An arginine projecting from a helix, flanked by nonpolar side chains and other basic residues, marks the site addressed here on a bacterial Stage 0 sporulation protein A homolog. The binder is an antibody Fv. All structures and binding outcomes below are computed predictions, and none is measured.

Target sequence: MEKKVLRILAIDDEEGVLTLLKFRLGKFGHEVITSNNGIDGIRKARMFEPDLILLDLVMPGMSGFRVCELLKSYKKTKDIPIFIFTALDRLEDVERAFEKGADDYIVKPFEVVTINNTIENKFSMFIEKAEYKADFQERRRETSEE

Starting design: VH: QVQLVQSGAEVKKPGASVKVSCKASGYTFTDLFIHWVRQAPGQGLEYMGWILAEDGVTNYAQKFQGRVTMTRDTSISTVYMEVRRLRSDDTAVYYCATENPRLDVWGQGTLVTVSS VL: DIVMTQSPSSLSASVGDRVTITCRASQNIIKNVHWYQHEPGKAPKLLIYAASRLQGGVTSRFSGSGSGTDFTLTISTLQPEDFATYYCLQVLEFPLTFGGGTKVDIK

Predicted structure:
């Protein structure tokens, strides 16, 4: 039996959020690496090559918008899905983050009991979209070669 | 294949500054994290910090915060590490090393001697 | 900062001996440790990365093991070129931190 174990990088200046994510997602077998700031997060994304990045947008120092923009500009990290955390009253930030390349969002506060399922479902949807997009492009290529 | 070549040995007096260069070749410079590590005589290796070559983002170990500045010049694929207000206990061999994605390629080292 | 406690600080060994060096991290670092060989006057050389993975071009006499907080470097059959100082380095948390080193001397 093959269980999908994700390598997850969580970037958030709130240590309580990081501790919670590490504990909760770790219970489901995921390898969770945390960073409490954007600069450290950039190195960890590059060095650990995570399957998924969870990114808070509002942080002191380097903002999550800048982190997202930079990670999506690097060859080694541009394809890693980035799910942002945002408060309900900051939905305009979601649009900005997507313009910078973010792939999904999670509203804070989140429910501890369900957060792992939420993340896994969004990751699965991301993978499905990526596979559909690749298949569509392959069909267009085959058609133009005719 | 990344190769790192550092500037030559320096002798400085206490209170002066030193700027060591580290030139990268054989790879895309902007992909590199460049770390700096030193070794004082008779001591182990001591980590100093890193610079990302592409945009100049830096991170300094607390011991060196405020005394060390790392910069880069992308036009010549070179990073620089400057230590200010040198003390005798800054006498060491200073190494640059690449991380892409492992810390595997190191420069030859630069001896900096601080003596009156 | 994560403290890497490396032991022994020195050892004497003969060619052909099996050598074991350990590092203990002050907190869980999973497998985020590298091992280096260092001779004075030369650049440090990466031997093992991610606790157990052999760097390309490095002889299989070197091996690494461990996870969490306890890590081991093993030299299965010591050769004359292996007399050097060895360091572990944790690469999970900034600042990166070295163990104190293990000097391997000829007996």
């Amino acid at each position: 039996m093959e269980k999908k174990v994700l390598r997850i990088l969580a970037i958030d200046d709130e240590e309580g959020v990081l501790t919670l994510l590490k504990f909760r997602l770790g219970k489901f077998g995921h390898e969770v690496i945390t960073s409490n700031n954007g600069i450290d997060g950039i190195r960890k994304a590059r060095m650990f090559e995570p399957d998924l990045i969870l990114l808070d947008l509002v942080m002191p120092g380097m903002s999550g918008f800048r982190v997202c923009e930079l990670l999506k500009s690097y060859k080694k990290t541009k394809d890693i899905p980035i799910f942002i955390f945002t408060a309900l009253d900051r939905l305009e930030d979601v649009e900005r983050a997507f313009e910078k390349g973010a792939d999904d969002y999670i509203v804070k506060p989140f429910e501890v009991v369900t957060i792992n399922n939420t993340i896994e479902n969004k990751f699965s949807m991301f993978i499905e979209k990526a596979e559909y997009k690749a298949d569509f492009q392959e069909r267009r290529r085959e058609t133009s070669e005719e | 294949q990344v190769q790192l070549v550092q500037s030559g040995a320096e002798v400085k007096k206490p209170g002066a500054s030193v700027k060591v260069s580290c030139k990268a070749s054989g790879y895309t410079f902007t992909d590199l994290f460049i770390h700096w590590v030193r070794q004082a005589p008779g001591q182990g290796l001591e980590y100093m910090g890193w610079i990302l070559a592409e945009d100049g983002v830096t991170n300094y170990a607390q011991k060196f915060q405020g005394r060390v500045t790392m910069t880069r010049d992308t036009s010549i694929s070179t990073v620089y590490m400057e230590v200010r207000r040198l003390r005798s206990d800054d006498t060491a061999v200073y190494y640059c090393a690449t991380e892409n994605p492992r810390l595997d390629v190191w420069g030859q080292g630069t001896l900096v001697t601080v003596s009156s | 900062d994560i403290v890497m406690t490396q032991s022994p600080s020195s050892l004497s060994a003969s060619v052909g001996d099996r050598v074991t060096i350990t590092c203990r991290a002050s907190q869980n670092i999973i497998k985020n440790v590298h091992w280096y060989q260092h001779e004075p006057g030369k650049a440090p050389k990466l031997l093992i990365y991610a606790a157990s993975r052999l760097q390309g071009g490095v002889t299989s006499r070197f091996s690494g093991s461990g996870s969490g907080t306890d890590f081991t470097l093993t030299i299965s059959t010591l050769q004359p070129e292996d007399f050097a100082t060895y360091y572990c380095l944790q690469v999970l948390e900034f600042p990166l931190t070295f163990g104190g080193g293990t000097k391997v001397d000829i007996k």

Numbering runs sequentially along each chain and follows no antibody scheme. H: and L: denote the binder's heavy and light chains, and unprefixed residues belong to the target. In the starting model, the arginine, Arg43, meets both chains. CDR-H2 lies against Ile39, Met62 and Tyr74, while the light chain reaches Glu31, Ile33 and Phe48. Each mutant is compared with its parent, the best design so far, initially the starting design.

L:p.Leu92Met replaces a CDR-L3 leucine that rests against Ile33 and Phe48. This mutant should bind the target far less tightly than the parent. It has no reliable modelled placement. Methionine is also nonpolar, so the loss suggests that the branched shape of leucine matters on this patch.

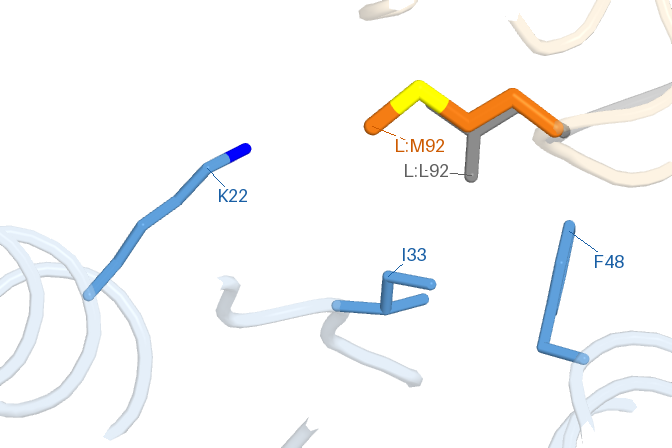
L:p.Leu92Met is overlaid on the parent's pose, with the old side chain gray, the new one orange, and target residues Lys22, Ile33 and Phe48 blue. The close-ups each come from a single predicted structure, whose polar contacts are dashed; the text follows the consensus of the predictions, so the two can differ.

H:p.Pro101Tyr alters a CDR-H3 proline that only grazes Arg46, Met47, Glu49 and Lys76. If this mutation is made, binding is likely to be much poorer. The prediction settles on no clear complex. The proline may serve mainly to shape the loop, or there may be too little room for tyrosine.

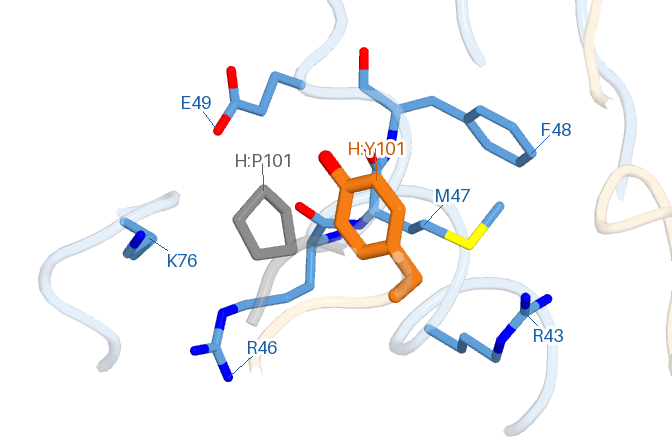
H:p.Pro101Tyr is overlaid on the parent's pose near Arg46, Met47, Glu49 and Lys76.

H:p.Glu99Arg reverses the charge of the CDR-H3 residue that forms a salt bridge with Arg43. The mutation is predicted to compromise affinity severely. No dependable binding geometry emerges, plausibly because a long, positive side chain now faces the target's own arginine.

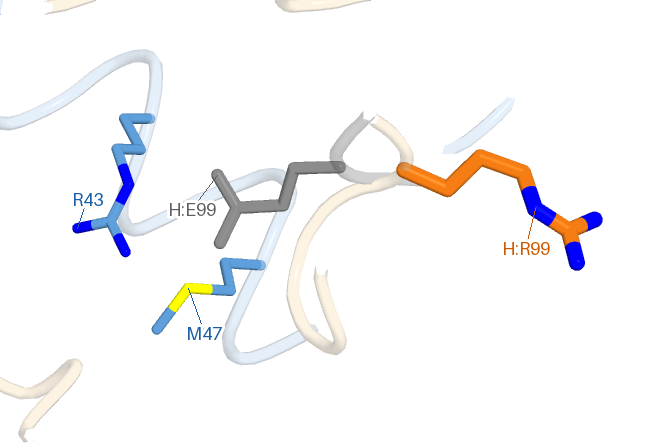
H:p.Glu99Arg is overlaid on the parent's pose beside Arg43 and Met47.

L:p.Leu92Thr puts a smaller, partly polar residue in place of the leucine touching Ile33 and Phe48. The mutant is expected to bind much more weakly than the parent. Its contacts cannot be assigned with confidence. Threonine branches close to the backbone and probably cannot cover the nonpolar patch as leucine does.

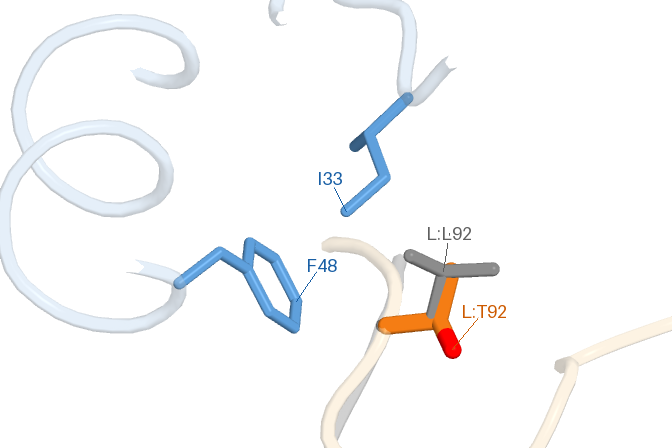
L:p.Leu92Thr is overlaid on the parent's pose beside Ile33 and Phe48.

L:p.Val91Asn changes a CDR-L3 valine that contacts Met47 and hydrogen-bonds to Arg43 through its backbone. With this change, predicted binding is comparable, and the parent is retained. The Met47 contact disappears but the hydrogen bond survives, suggesting that the backbone makes the more important contribution here.

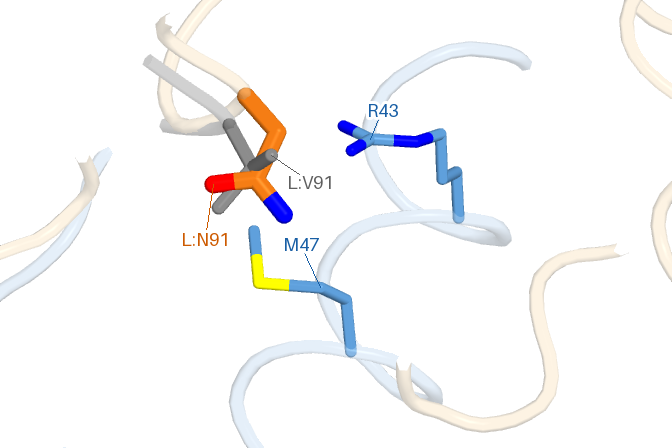
L:p.Val91Asn is shown with Arg43 and Met47.

H:p.Pro101Leu returns to the proline that skims Arg46, Met47, Glu49 and Lys76. The mutation sharply reduces computed affinity. The model offers no trustworthy complex. Since aliphatic and aromatic replacements fare alike, the compact ring or backbone constraint of proline seems to be what counts.

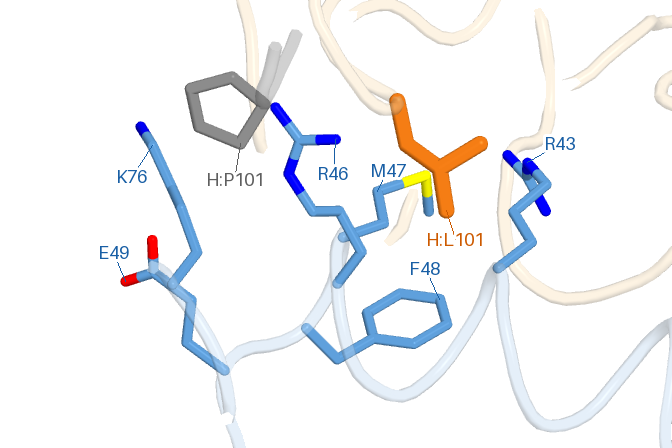
H:p.Pro101Leu is overlaid on the parent's pose near Arg46, Met47, Glu49 and Lys76.

H:p.Leu52Trp enlarges a CDR-H2 residue that lies against Tyr74. According to the prediction, this mutant should bind far less tightly than the parent. Its position on the target is uncertain. The rigid indole may be too bulky for the space beside the tyrosine.

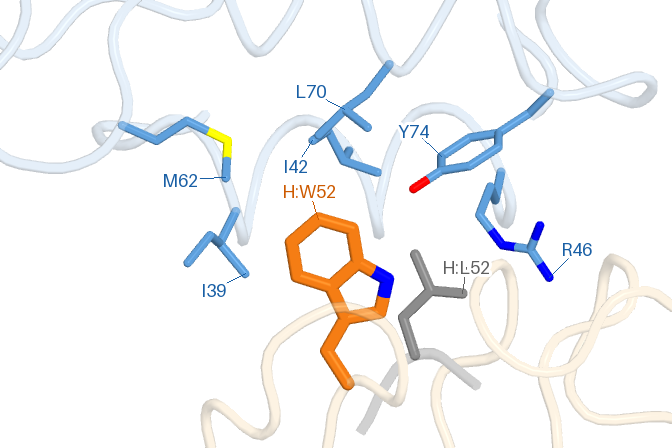
H:p.Leu52Trp is shown among Ile39, Ile42, Arg46, Met62, Leu70 and Tyr74.

H:p.Asn100Asp introduces a negative charge where a CDR-H3 asparagine hydrogen-bonds to Lys76. If it is made, binding is expected to be about the same, and the parent stays. The aspartate loses that bond and only brushes Arg43 and Met47. Elsewhere, the H:Glu99 salt bridge to Arg43 and the H:Val57 contact with Met62 disappear, while the L:Leu92 backbone gains a hydrogen bond to Arg43. These shifts may offset one another, and they imply that the salt bridge itself is dispensable in this setting.

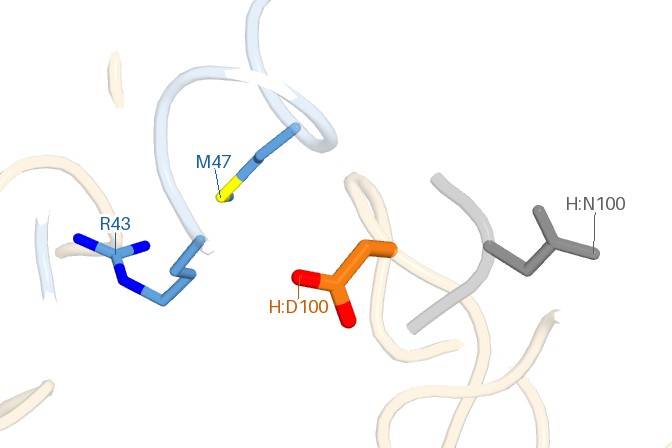
H:p.Asn100Asp is shown with Arg43 and Met47, with the parent overlaid on the mutant's pose.

L:p.Leu92Asn exchanges the leucine on Ile33 and Phe48 for an amide of similar size. The mutation is predicted to compromise affinity heavily. No well-defined complex results. A polar amide is presumably a poor partner for these hydrocarbon side chains, even with roughly the outline of leucine.

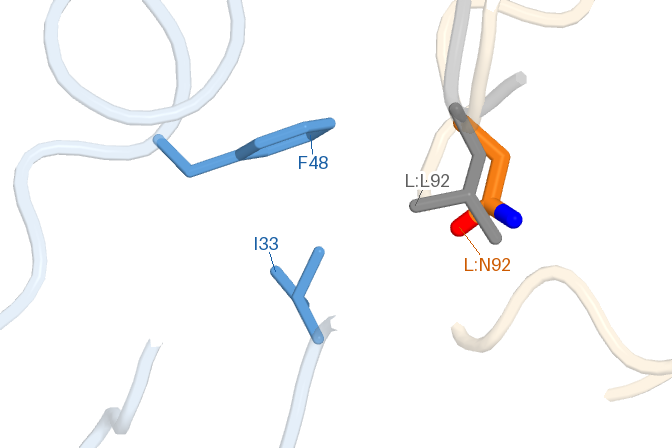
L:p.Leu92Asn is overlaid on the parent's pose beside Ile33 and Phe48.

L:p.Phe94Leu removes a CDR-L3 ring that makes only marginal contact with Asp40. The mutant is expected to bind less tightly than the parent. The leucine actually sits against both Asp40 and Arg43, so the contacts do not explain the decline.

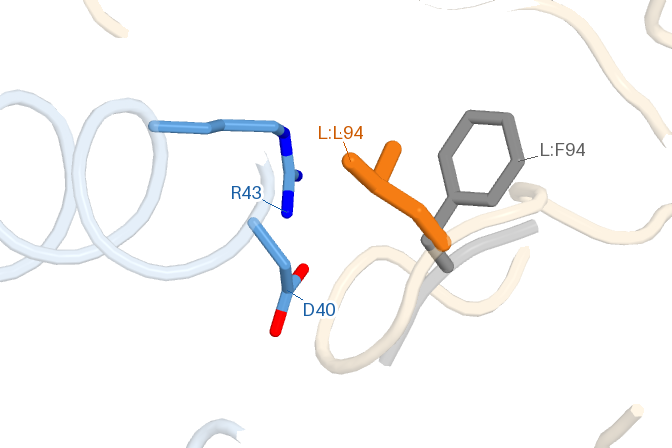
L:p.Phe94Leu is shown with Asp40 and Arg43.

H:p.Val57Ile adds one carbon to a CDR-H2 valine that touches Ile39 and Met62. If this mutation is made, predicted binding is far better, and the mutant becomes the parent. The isoleucine contacts Leu70 in place of the earlier partners, and H:Leu52 now also meets Arg46. The longer side chain probably reaches further along the nonpolar surface, while its retained β-branching preserves the local backbone shape.

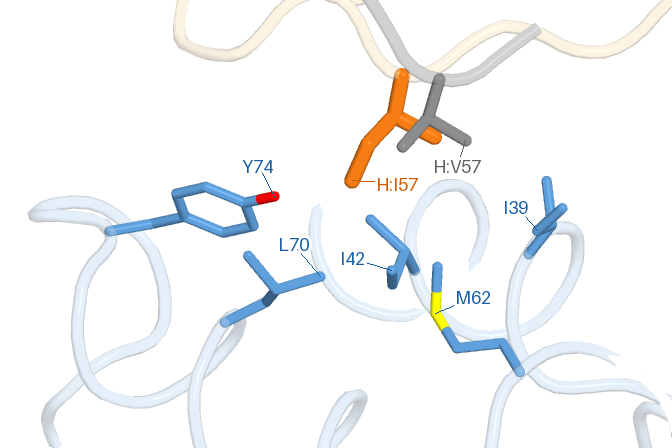
H:p.Val57Ile is shown among Ile39, Ile42, Met62, Leu70 and Tyr74.

H:p.Leu52Phe, made in the parent carrying H:Ile57, replaces the leucine that now contacts Arg46 and Tyr74. The mutation greatly lowers modelled affinity. No convincing placement is found. As with tryptophan, a flat aromatic side chain appears ill suited to the space that leucine occupies.

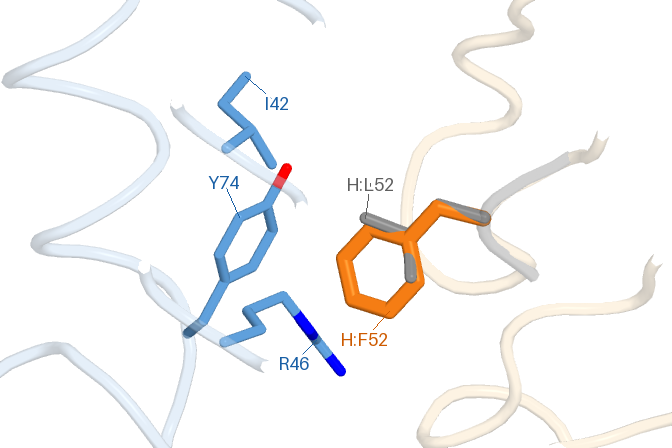
H:p.Leu52Phe is overlaid on the parent's pose near Ile42, Arg46 and Tyr74.

L:p.Leu92Glu substitutes an acid for a leucine that, in this parent, rests on Ile33. The mutant is predicted to bind far less tightly. The glutamate leaves Ile33 and forms a backbone hydrogen bond to Lys44, and L:Phe94 settles against Asp40. The neighbouring L:Glu93 no longer sits near the like-charged Asp40, but it also loses its salt bridge to Lys44. Giving up that bridge and the nonpolar contact probably outweighs the gains.

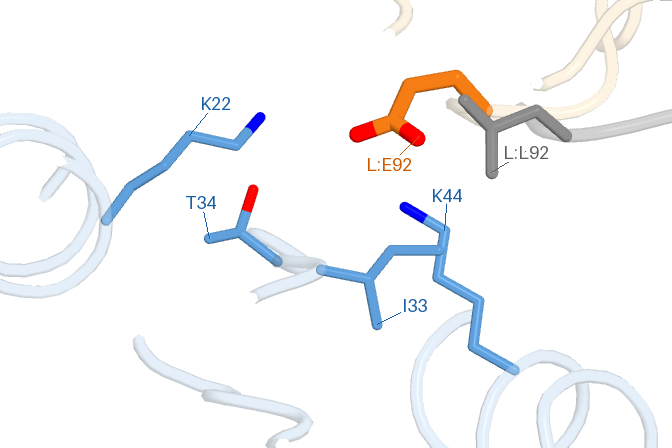
L:p.Leu92Glu is shown with Lys22, Ile33, Thr34 and Lys44.

L:p.Asn32Tyr changes a CDR-L1 asparagine that touches Phe48 in the starting design but has no consistent partner in the current parent. With this change, binding is expected to be better, and the mutant becomes the parent, retaining H:Ile57. The tyrosine lies against Glu31, Ile33 and Phe48 and hydrogen-bonds to Arg7 and Glu31. A ring tipped with a hydroxyl seems well matched to a nonpolar patch with a charged rim, enough to offset a new approach of L:Lys31 to the similarly positive Arg7.

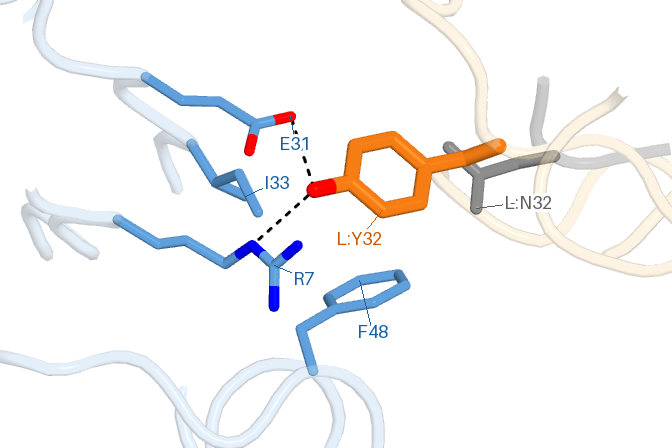
L:p.Asn32Tyr is shown with Arg7, Glu31, Ile33 and Phe48.

L:p.Leu92Pro replaces a leucine that now contacts Phe48 and hydrogen-bonds to Arg43 through its backbone. The mutation compromises predicted affinity. Proline keeps both interactions and adds a backbone hydrogen bond to Lys44, and L:Glu93 is no longer close to Asp40. These contacts do not account for the loss, although proline may fill the patch less completely or strain the loop.

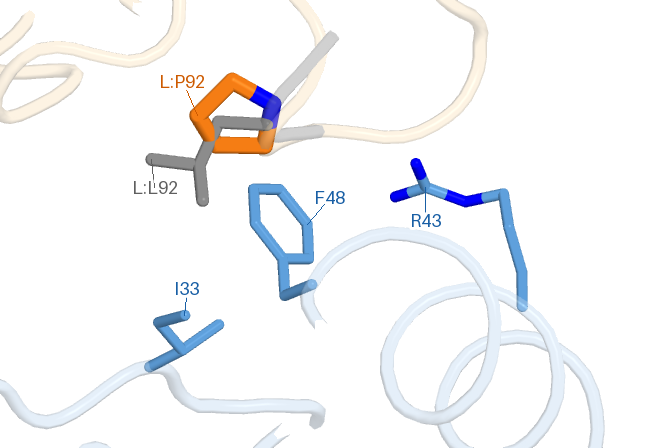
L:p.Leu92Pro is shown with Ile33, Arg43 and Phe48.

H:p.Phe33Leu trims a CDR-H1 residue that spans Arg43, Arg46 and Met47. In the prediction, this mutant binds about as well as the parent, and it is not carried forward. The leucine retains only the Met47 contact, which suggests that the ring's contact with the arginines adds little in this parent.

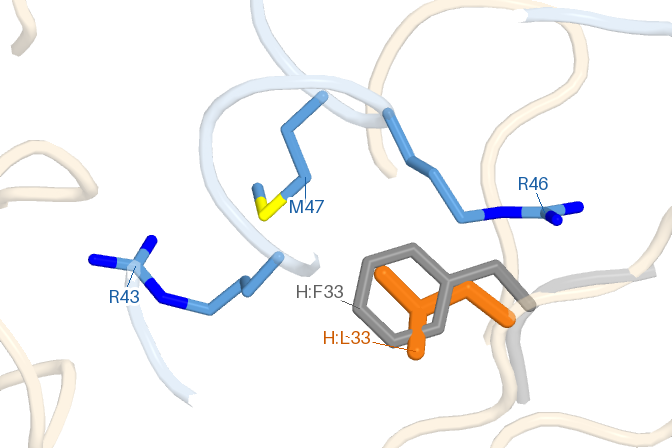
H:p.Phe33Leu is shown with Arg43, Arg46 and Met47.

The best design overall combines H:p.Val57Ile and L:p.Asn32Tyr. It is predicted to bind far better than the starting design, and its interface is modelled with confidence.

Final design: VH: QVQLVQSGAEVKKPGASVKVSCKASGYTFTDLFIHWVRQAPGQGLEYMGWILAEDGITNYAQKFQGRVTMTRDTSISTVYMEVRRLRSDDTAVYYCATENPRLDVWGQGTLVTVSS VL: DIVMTQSPSSLSASVGDRVTITCRASQNIIKYVHWYQHEPGKAPKLLIYAASRLQGGVTSRFSGSGSGTDFTLTISTLQPEDFATYYCLQVLEFPLTFGGGTKVDIK

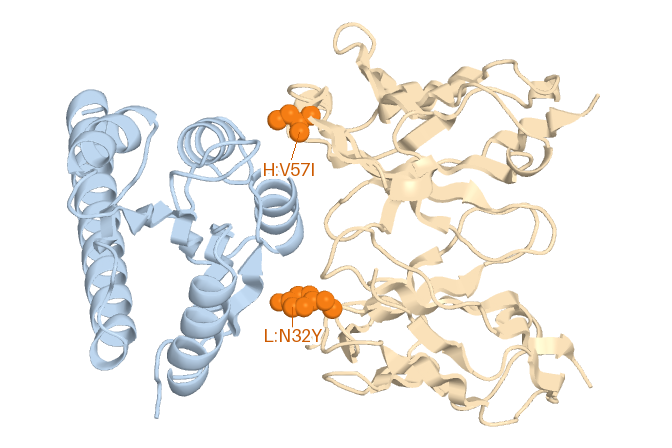
The final complex has the target in pale blue and the binder in pale orange, with the side chains from H:p.Val57Ile and L:p.Asn32Tyr as orange spheres.

For this target, the predictions favor a binder that encloses Arg43 and extends onto the nonpolar patches on either side. At the centre, the backbones of L:Val91 and L:Leu92 hydrogen-bond to the arginine, while H:Phe33, H:Trp50, L:Phe94 and L:Leu96 surround it. On one flank, the preferred residues are aliphatic, with H:Ile57 reaching Leu70 and H:Leu52 lying on Tyr74. On the other, L:Tyr32 supplies a ring for Ile33 and Phe48 and hydrogen bonds for Arg7 and Glu31. H:p.Phe33Leu, H:p.Asn100Asp and L:p.Val91Asn each appear tolerated but bring no clear gain.

The predictions also favor keeping L:Leu92, which no tested replacement matches, along with H:Pro101 and L:Phe94, despite their faint contacts in the starting model. They disfavor aromatic bulk in place of H:Leu52 and a positive charge in place of H:Glu99, opposite Arg43.